The starting design was a helical minibinder, modelled against a response regulator from Bacteroidota, or possibly one domain of it.

Target sequence: MKTHEILLIDDDPMTNFINNTVIKSEFPNYSPVIFENGPDALAYIRENPKSFYLIFLDINMPVMDGWEFLETLSKDTSQYNLVIHILSSSLDSLDKRKADKSNLVTSFLTKPLKKDVLKELKLGL

Starting design: MSEEDKNNLRLVLKSKDSKLVKDIKITLLLLAVKYKEEHKKEPSIERSKRYLKEAKKERKEAKKYEKNPKVKQVVDFYDVLIEIIEDDIN

Folding the sequences together gives this model.
Amino acid sequence: MKTHEILLIDDDPMTNFINNTVIKSEFPNYSPVIFENGPDALAYIRENPKSFYLIFLDINMPVMDGWEFLETLSKDTSQYNLVIHILSSSLDSLDKRKADKSNLVTSFLTKPLKKDVLKELKLGL
Amino acid sequence: MSEEDKNNLRLVLKSKDSKLVKDIKITLLLLAVKYKEEHKKEPSIERSKRYLKEAKKERKEAKKYEKNPKVKQVVDFYDVLIEIIEDDIN
């Protein structure tokens, strides 16, 4: 197992609460770090660039949406150790196409995060 | 109640959601927190069954307003909580 930290990046506190609850139920040795916005999560990753991160990333956030978050990471010169799963309220074909084109995105999932989905993902946990 | 749970409650209360949406979100949050804390302290199939009945009841009440997308979100979250409780029973 190589993941050091699980990050939940979503501006909706109910989504963060439920996803945190599901993750702790399935992986009780992990305490996810919750970020309500992209800039705070970016600062955290940049401060600890060698850590291995499993990230659940919302697309629709104010100020910096999930696509802008990914673009900003892709422009950094540091080599990060990231596994990123996008969480969306729906399986929009345009959003799925954008996710498929991103080098940083491992999968495109719907909200809410569910235990059976967590079990099937290759999380390295 | 953990500091994380207190922070989530505060964020829901100060959000720009309507009173109805806030009340529905807070009901779910408090039910989930209370179940988590009591189950961790003393696991009990009978307690889990009581919480399952309560969660299903509250889901049904929330579902009356699910034309509002923010309420539909909470209904979906009740499904997750119910699954967690059902797993604890089985």

The binder's first helix lay against target P13 and M14, and its second against target M14 and F17. Its fourth covered target M14, T15, I18, V22 and P112. At the edges, binder E4 and D87 formed salt bridges with target K24 and K115. All structures and outcomes here were computed, and none was tested by experiment.

The first design carried E4->K + L11->M + F77->R. E4 had contacted target N20, K24 and I34, L11 target P13, and F77 target M14, T15, I18 and P112. The predicted outcome, compared with the start, was a large loss. The binder could not be placed reliably. Positive charge near target K24 or in the largely nonpolar site around binder position 77 may have been responsible.

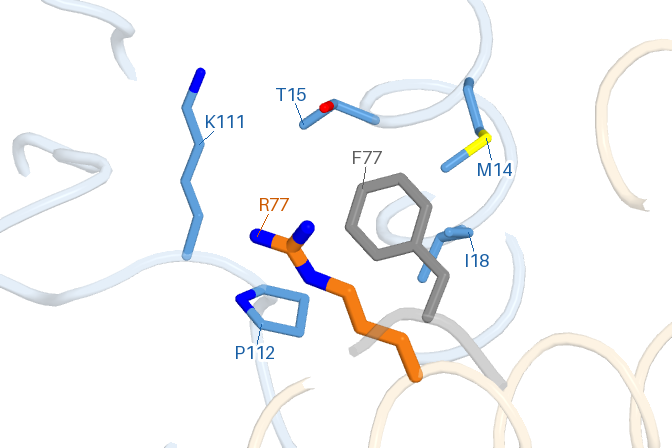
F77->R beside target M14, T15, I18 and P112, with the old side chain gray, the new one orange and target residues blue. Dashes in these pictures mark polar contacts in a single prediction; only those that persist from model to model count as bonds in the text.

K25->M + L29->F changed two residues that rested on target M14. The pair greatly weakened predicted affinity. M25 still touched that methionine, but F29 shifted to target F17. Losing the lysine's charge or the leucine's fit could explain the drop.

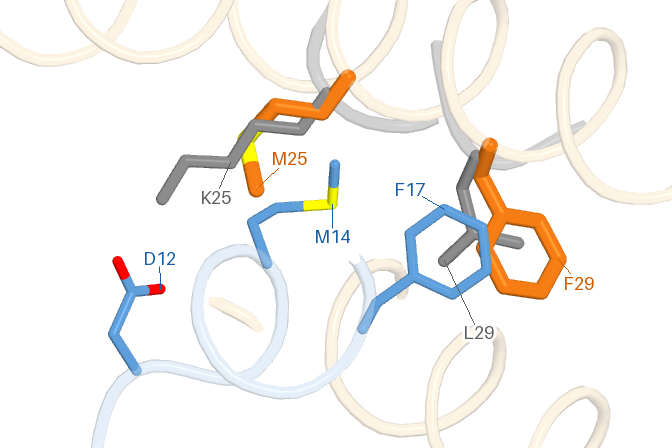
K25->M + L29->F with target D12, M14 and F17.

K25->T + F77->W again altered residues touching target M14. This binder was predicted to engage the target far less tightly than the start. No dependable placement emerged. Threonine may have been too short, or tryptophan too bulky.

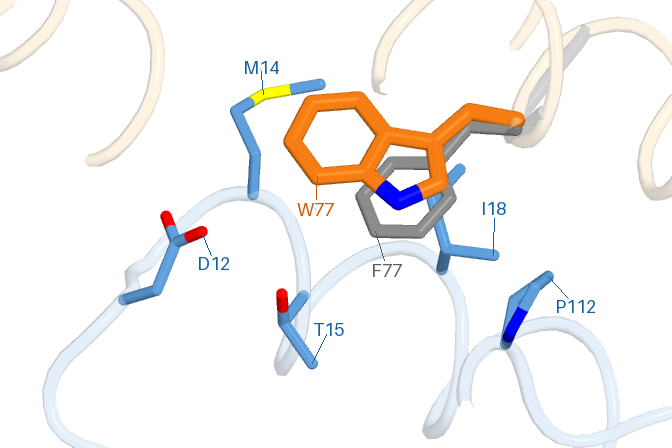
F77->W with target M14, T15, I18 and P112.

In K36->L + I84->L, the lysine had made no lasting target contact, while the isoleucine had touched target V22. The predicted effect on binding was an improvement, making this the best design so far. L36 reached target T21, and L84 lay against target K115. Added nonpolar contact at the rim plausibly helped, though neither mutation was tried alone.

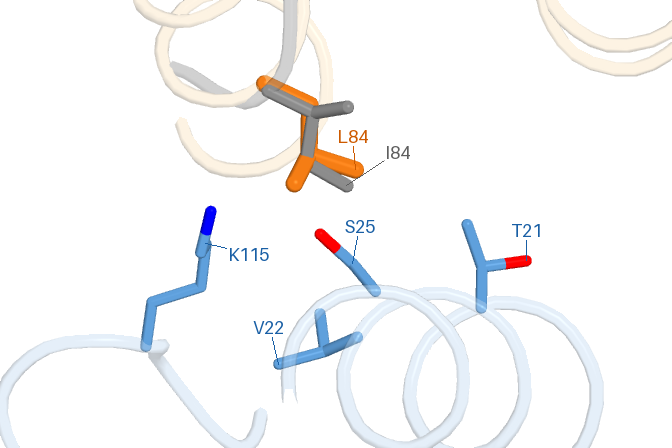
I84->L with target T21, V22 and K115.

Next came D5->I + L30->K + N90->Q, where only D5 had even grazed the target, at F17. Against the best design so far, the computed outcome was a loss. None of the new side chains held a target contact, so the interface offered little explanation.

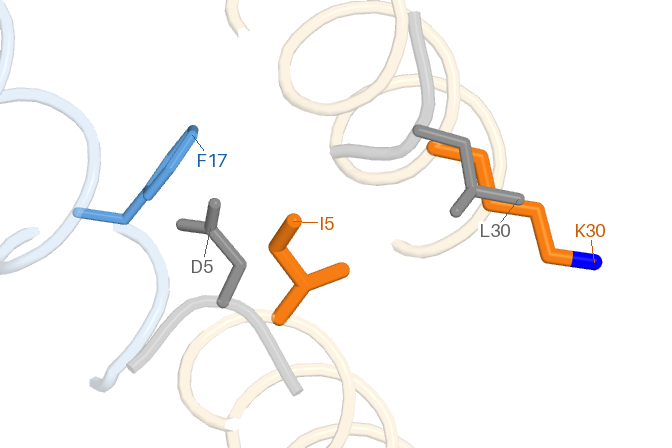
D5->I + L30->K with target F17.

L36->T + D76->W replaced the leucine on target T21 and an aspartate that skimmed target P112. These mutations sharply lowered predicted affinity. T36 only brushed target T21, and W76 gained no better hold on the proline. The design probably gave up useful contact while adding unproductive bulk.

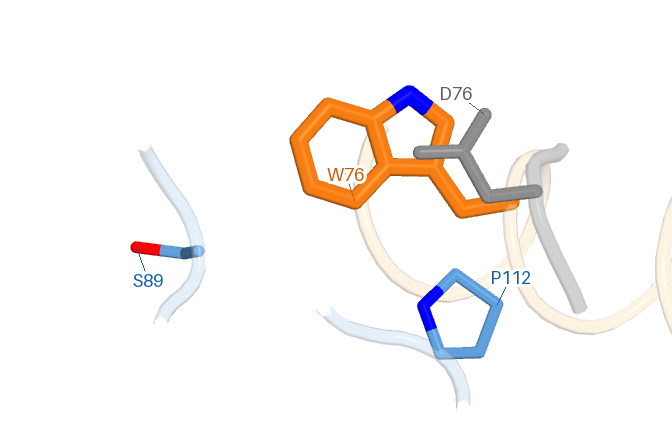
D76->W with target S89 and P112.

F77->Y + E83->M changed the ring against target M14, T15, I18 and P112, and a glutamate at the fringe of target K115. The binder was expected to hold about as tightly as the best design so far, which was retained. Y77 kept the ring's contacts and hydrogen-bonded to target T15, while M83 made no stable contact. Binder Q73 lost its hydrogen bonds to target D12 and T15, perhaps cancelling any benefit.

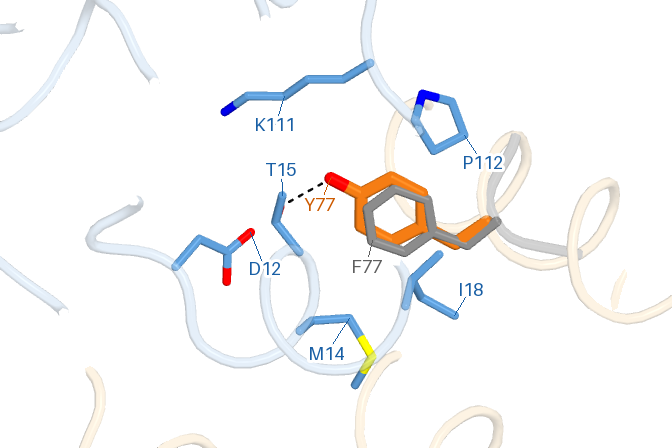
F77->Y with target D12, M14, T15, I18 and P112.

In D76->L + V80->L, the aspartate had lightly touched target P112, and the valine had sat against target I18 and P112. The modelled effect was a large reduction in binding. L76 settled on the proline, but L80 left both partners for target V22. Binder V12 moved from target M14 to P13, and Q73 lost its bond to target D12. Leucine may have been too large for the valine's niche.

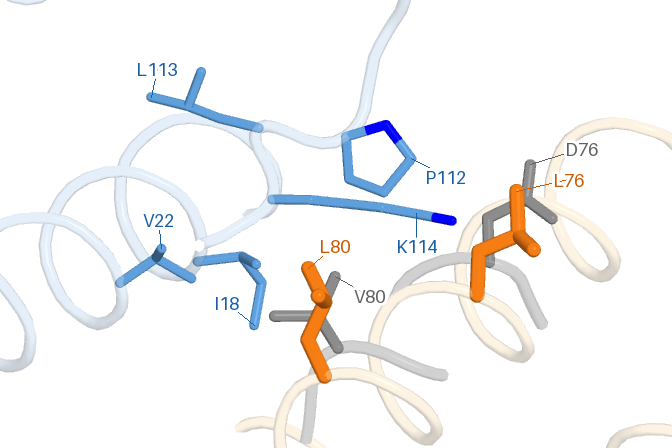
D76->L + V80->L with target I18, V22 and P112.

V33->F + L36->F + L84->W put aromatic rings at positions touching target F17, T21 and K115, respectively. The predicted outcome was a heavy loss. All kept those partners, with F36 also reaching target F17 and W84 target T21 and V22. Elsewhere, contacts rearranged: binder K25 paired with target D12, but V80 lost target I18 and V12 lost target M14. The rings may have pushed the helices out of their closest fit.

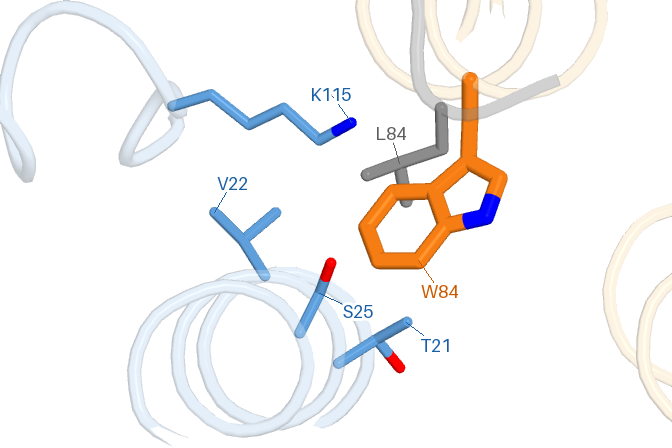
L84->W with target T21, V22 and K115.

D5->N + Y78->F involved a residue grazing target F17 and another with no persistent target contact. The pair improved predicted affinity and was carried forward. Neither side chain gained a contact. Binder E4 gained a salt bridge with target K24 and V12 shifted from target M14 to P13, but Q73 lost its hydrogen bonds and binder D17 approached the like-charged target D12. These mixed changes did not explain the gain.

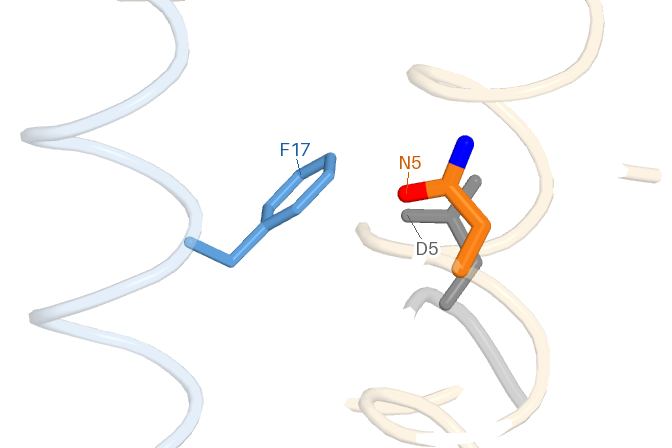
D5->N with target F17.

L11->Y + A32->K replaced a leucine against target P13 and E36 and an alanine against target F17. This binder was predicted to engage far less tightly than the best design so far, and its position on the target became uncertain. Crowding was a plausible cause, especially with a long, charged lysine where only a methyl group had been.

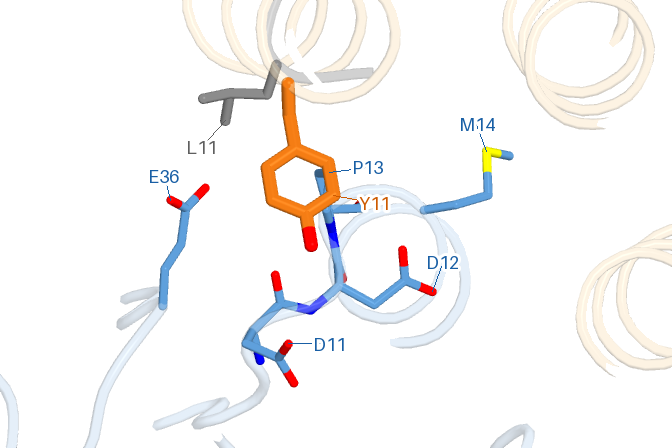
L11->Y, laid onto the earlier design's pose, with target P13, M14 and E36.

In N8->F + F77->E + D88->N, N8 had skimmed target F17, F77 had covered target M14, T15, I18 and P112, and D88 had held no contact. The computed effect was an improvement, giving a new best design so far. F8 spread across target N16, F17 and I34. E77 hydrogen-bonded to target T15 while still touching I18 and P112. Binder V12, L28 and Q73 picked up target M14, I18 and D12, respectively, and binder D17 moved away from target D12. The new ring and polar bonds may both have contributed.

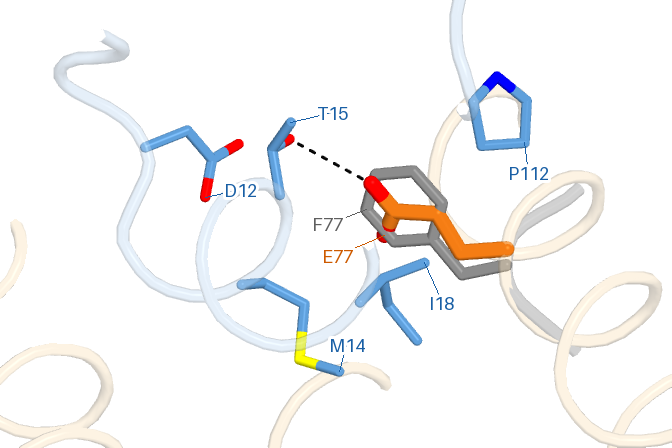
F77->E with target M14, T15, I18 and P112.

F8->Y + E83->D altered that new ring and a glutamate now paired with target K114. The predicted outcome was a wash, and the pair was not kept. Y8 preserved the ring's contacts, suggesting room for a hydroxyl. The shorter D83 lost the salt bridge, and binder V12 and L28 lost target M14 and I18, with little apparent net cost.

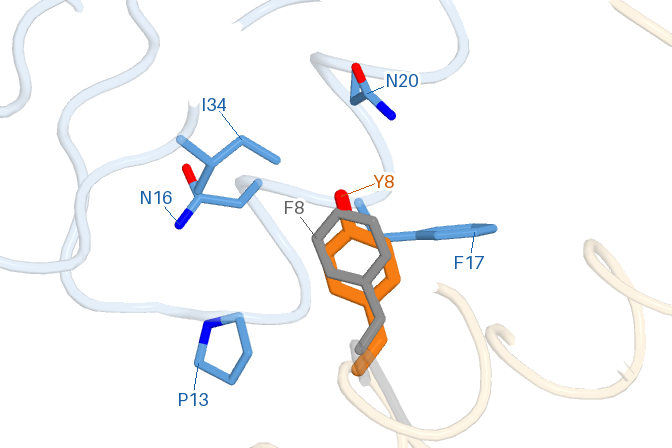
F8->Y with target N16, F17 and I34.

Y65->H + N68->D changed residues in the third helix and the following loop, neither in regular contact with the target. Predicted affinity stayed about as it was, and the best design so far stood. The replacements also stayed clear of the interface, which probably explained the result.

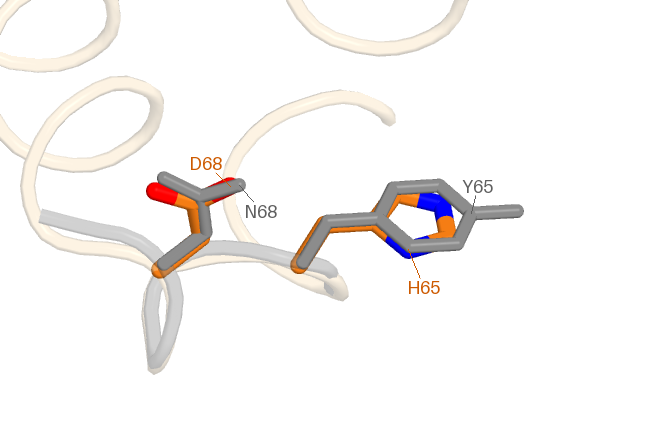
Y65->H + N68->D, with no target residue near enough to draw.

In K25->R + L29->K, the lysine had paired with target D12 and touched M14, while the leucine had spanned target M14 and F17. The binder was expected to hold far less tightly than the best design so far. R25 kept both contacts, but K29 lost target M14. Binder F8 also lost target N16 and F17, and E4 its salt bridge. Charge at position 29, against a nonpolar patch, was the likelier cause.

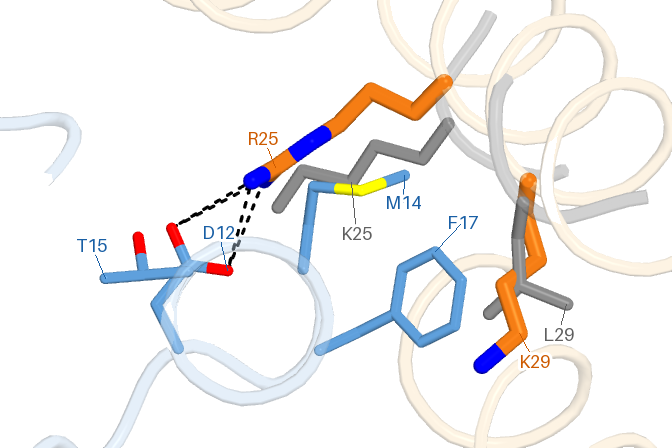
K25->R + L29->K with target D12, M14 and F17.

L29->I + E77->D changed the same leucine and the glutamate contacting target T15, I18 and P112. The predicted effect was roughly neutral, so neither mutation was adopted. I29 kept both partners, as a similar aliphatic side chain might. D77 retained only target I18. Binder Q73 traded target D12 for K111, and V12 and L28 lost target M14 and I18. The contacts did not reveal why these losses cost so little.

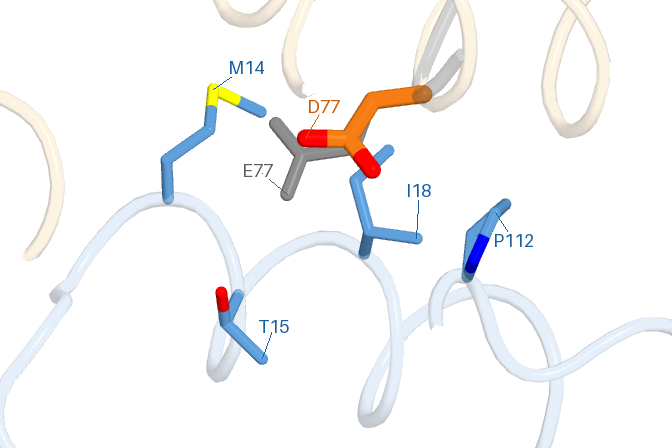
E77->D with target T15, I18 and P112.

The best design overall carried D5->N + N8->F + K36->L + F77->E + Y78->F + I84->L + D88->N. It was predicted to bind far better than the start, with a confidently modelled interface.

Final design: MSEENKNFLRLVLKSKDSKLVKDIKITLLLLAVKYLEEHKKEPSIERSKRYLKEAKKERKEAKKYEKNPKVKQVVDEFDVLIELIEDNIN

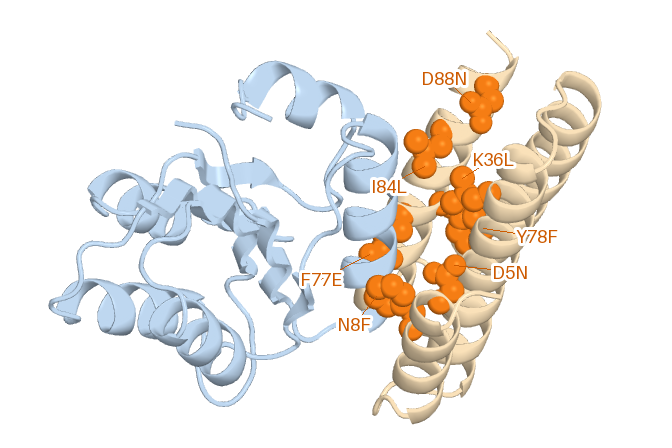
The final complex, with the target pale blue, the binder pale orange and side chains that differ from the start as orange spheres.

The predictions favored close nonpolar cover for target P13, M14, F17, I18 and P112. On the binder, that meant an aromatic ring at 8, leucine or isoleucine at 29, and the compact nonpolar residues L11, V12, L28, A32, V33 and V80. Leucines at 36 and 84 arrived with a gain, although they were not among the final model's main contacts.

Around this core, the favored design placed binder K25 by target D12, Q73 by target D12 and T15, and E77 by target T15, though position 77 also tolerated phenylalanine, tyrosine and aspartate in the combinations tried. Binder E4, E83 and D87 met target K24, K114 and K115, with position 83 appearing replaceable.

The predictions disfavored designs that replaced binder K25 or D76, put positive charge at 4, 29, 32 or 77, or added bulk at 33, 77, 80 or 84 beyond the tolerated residues. Because mutations always came in groups, these preferences remained inferences about individual positions.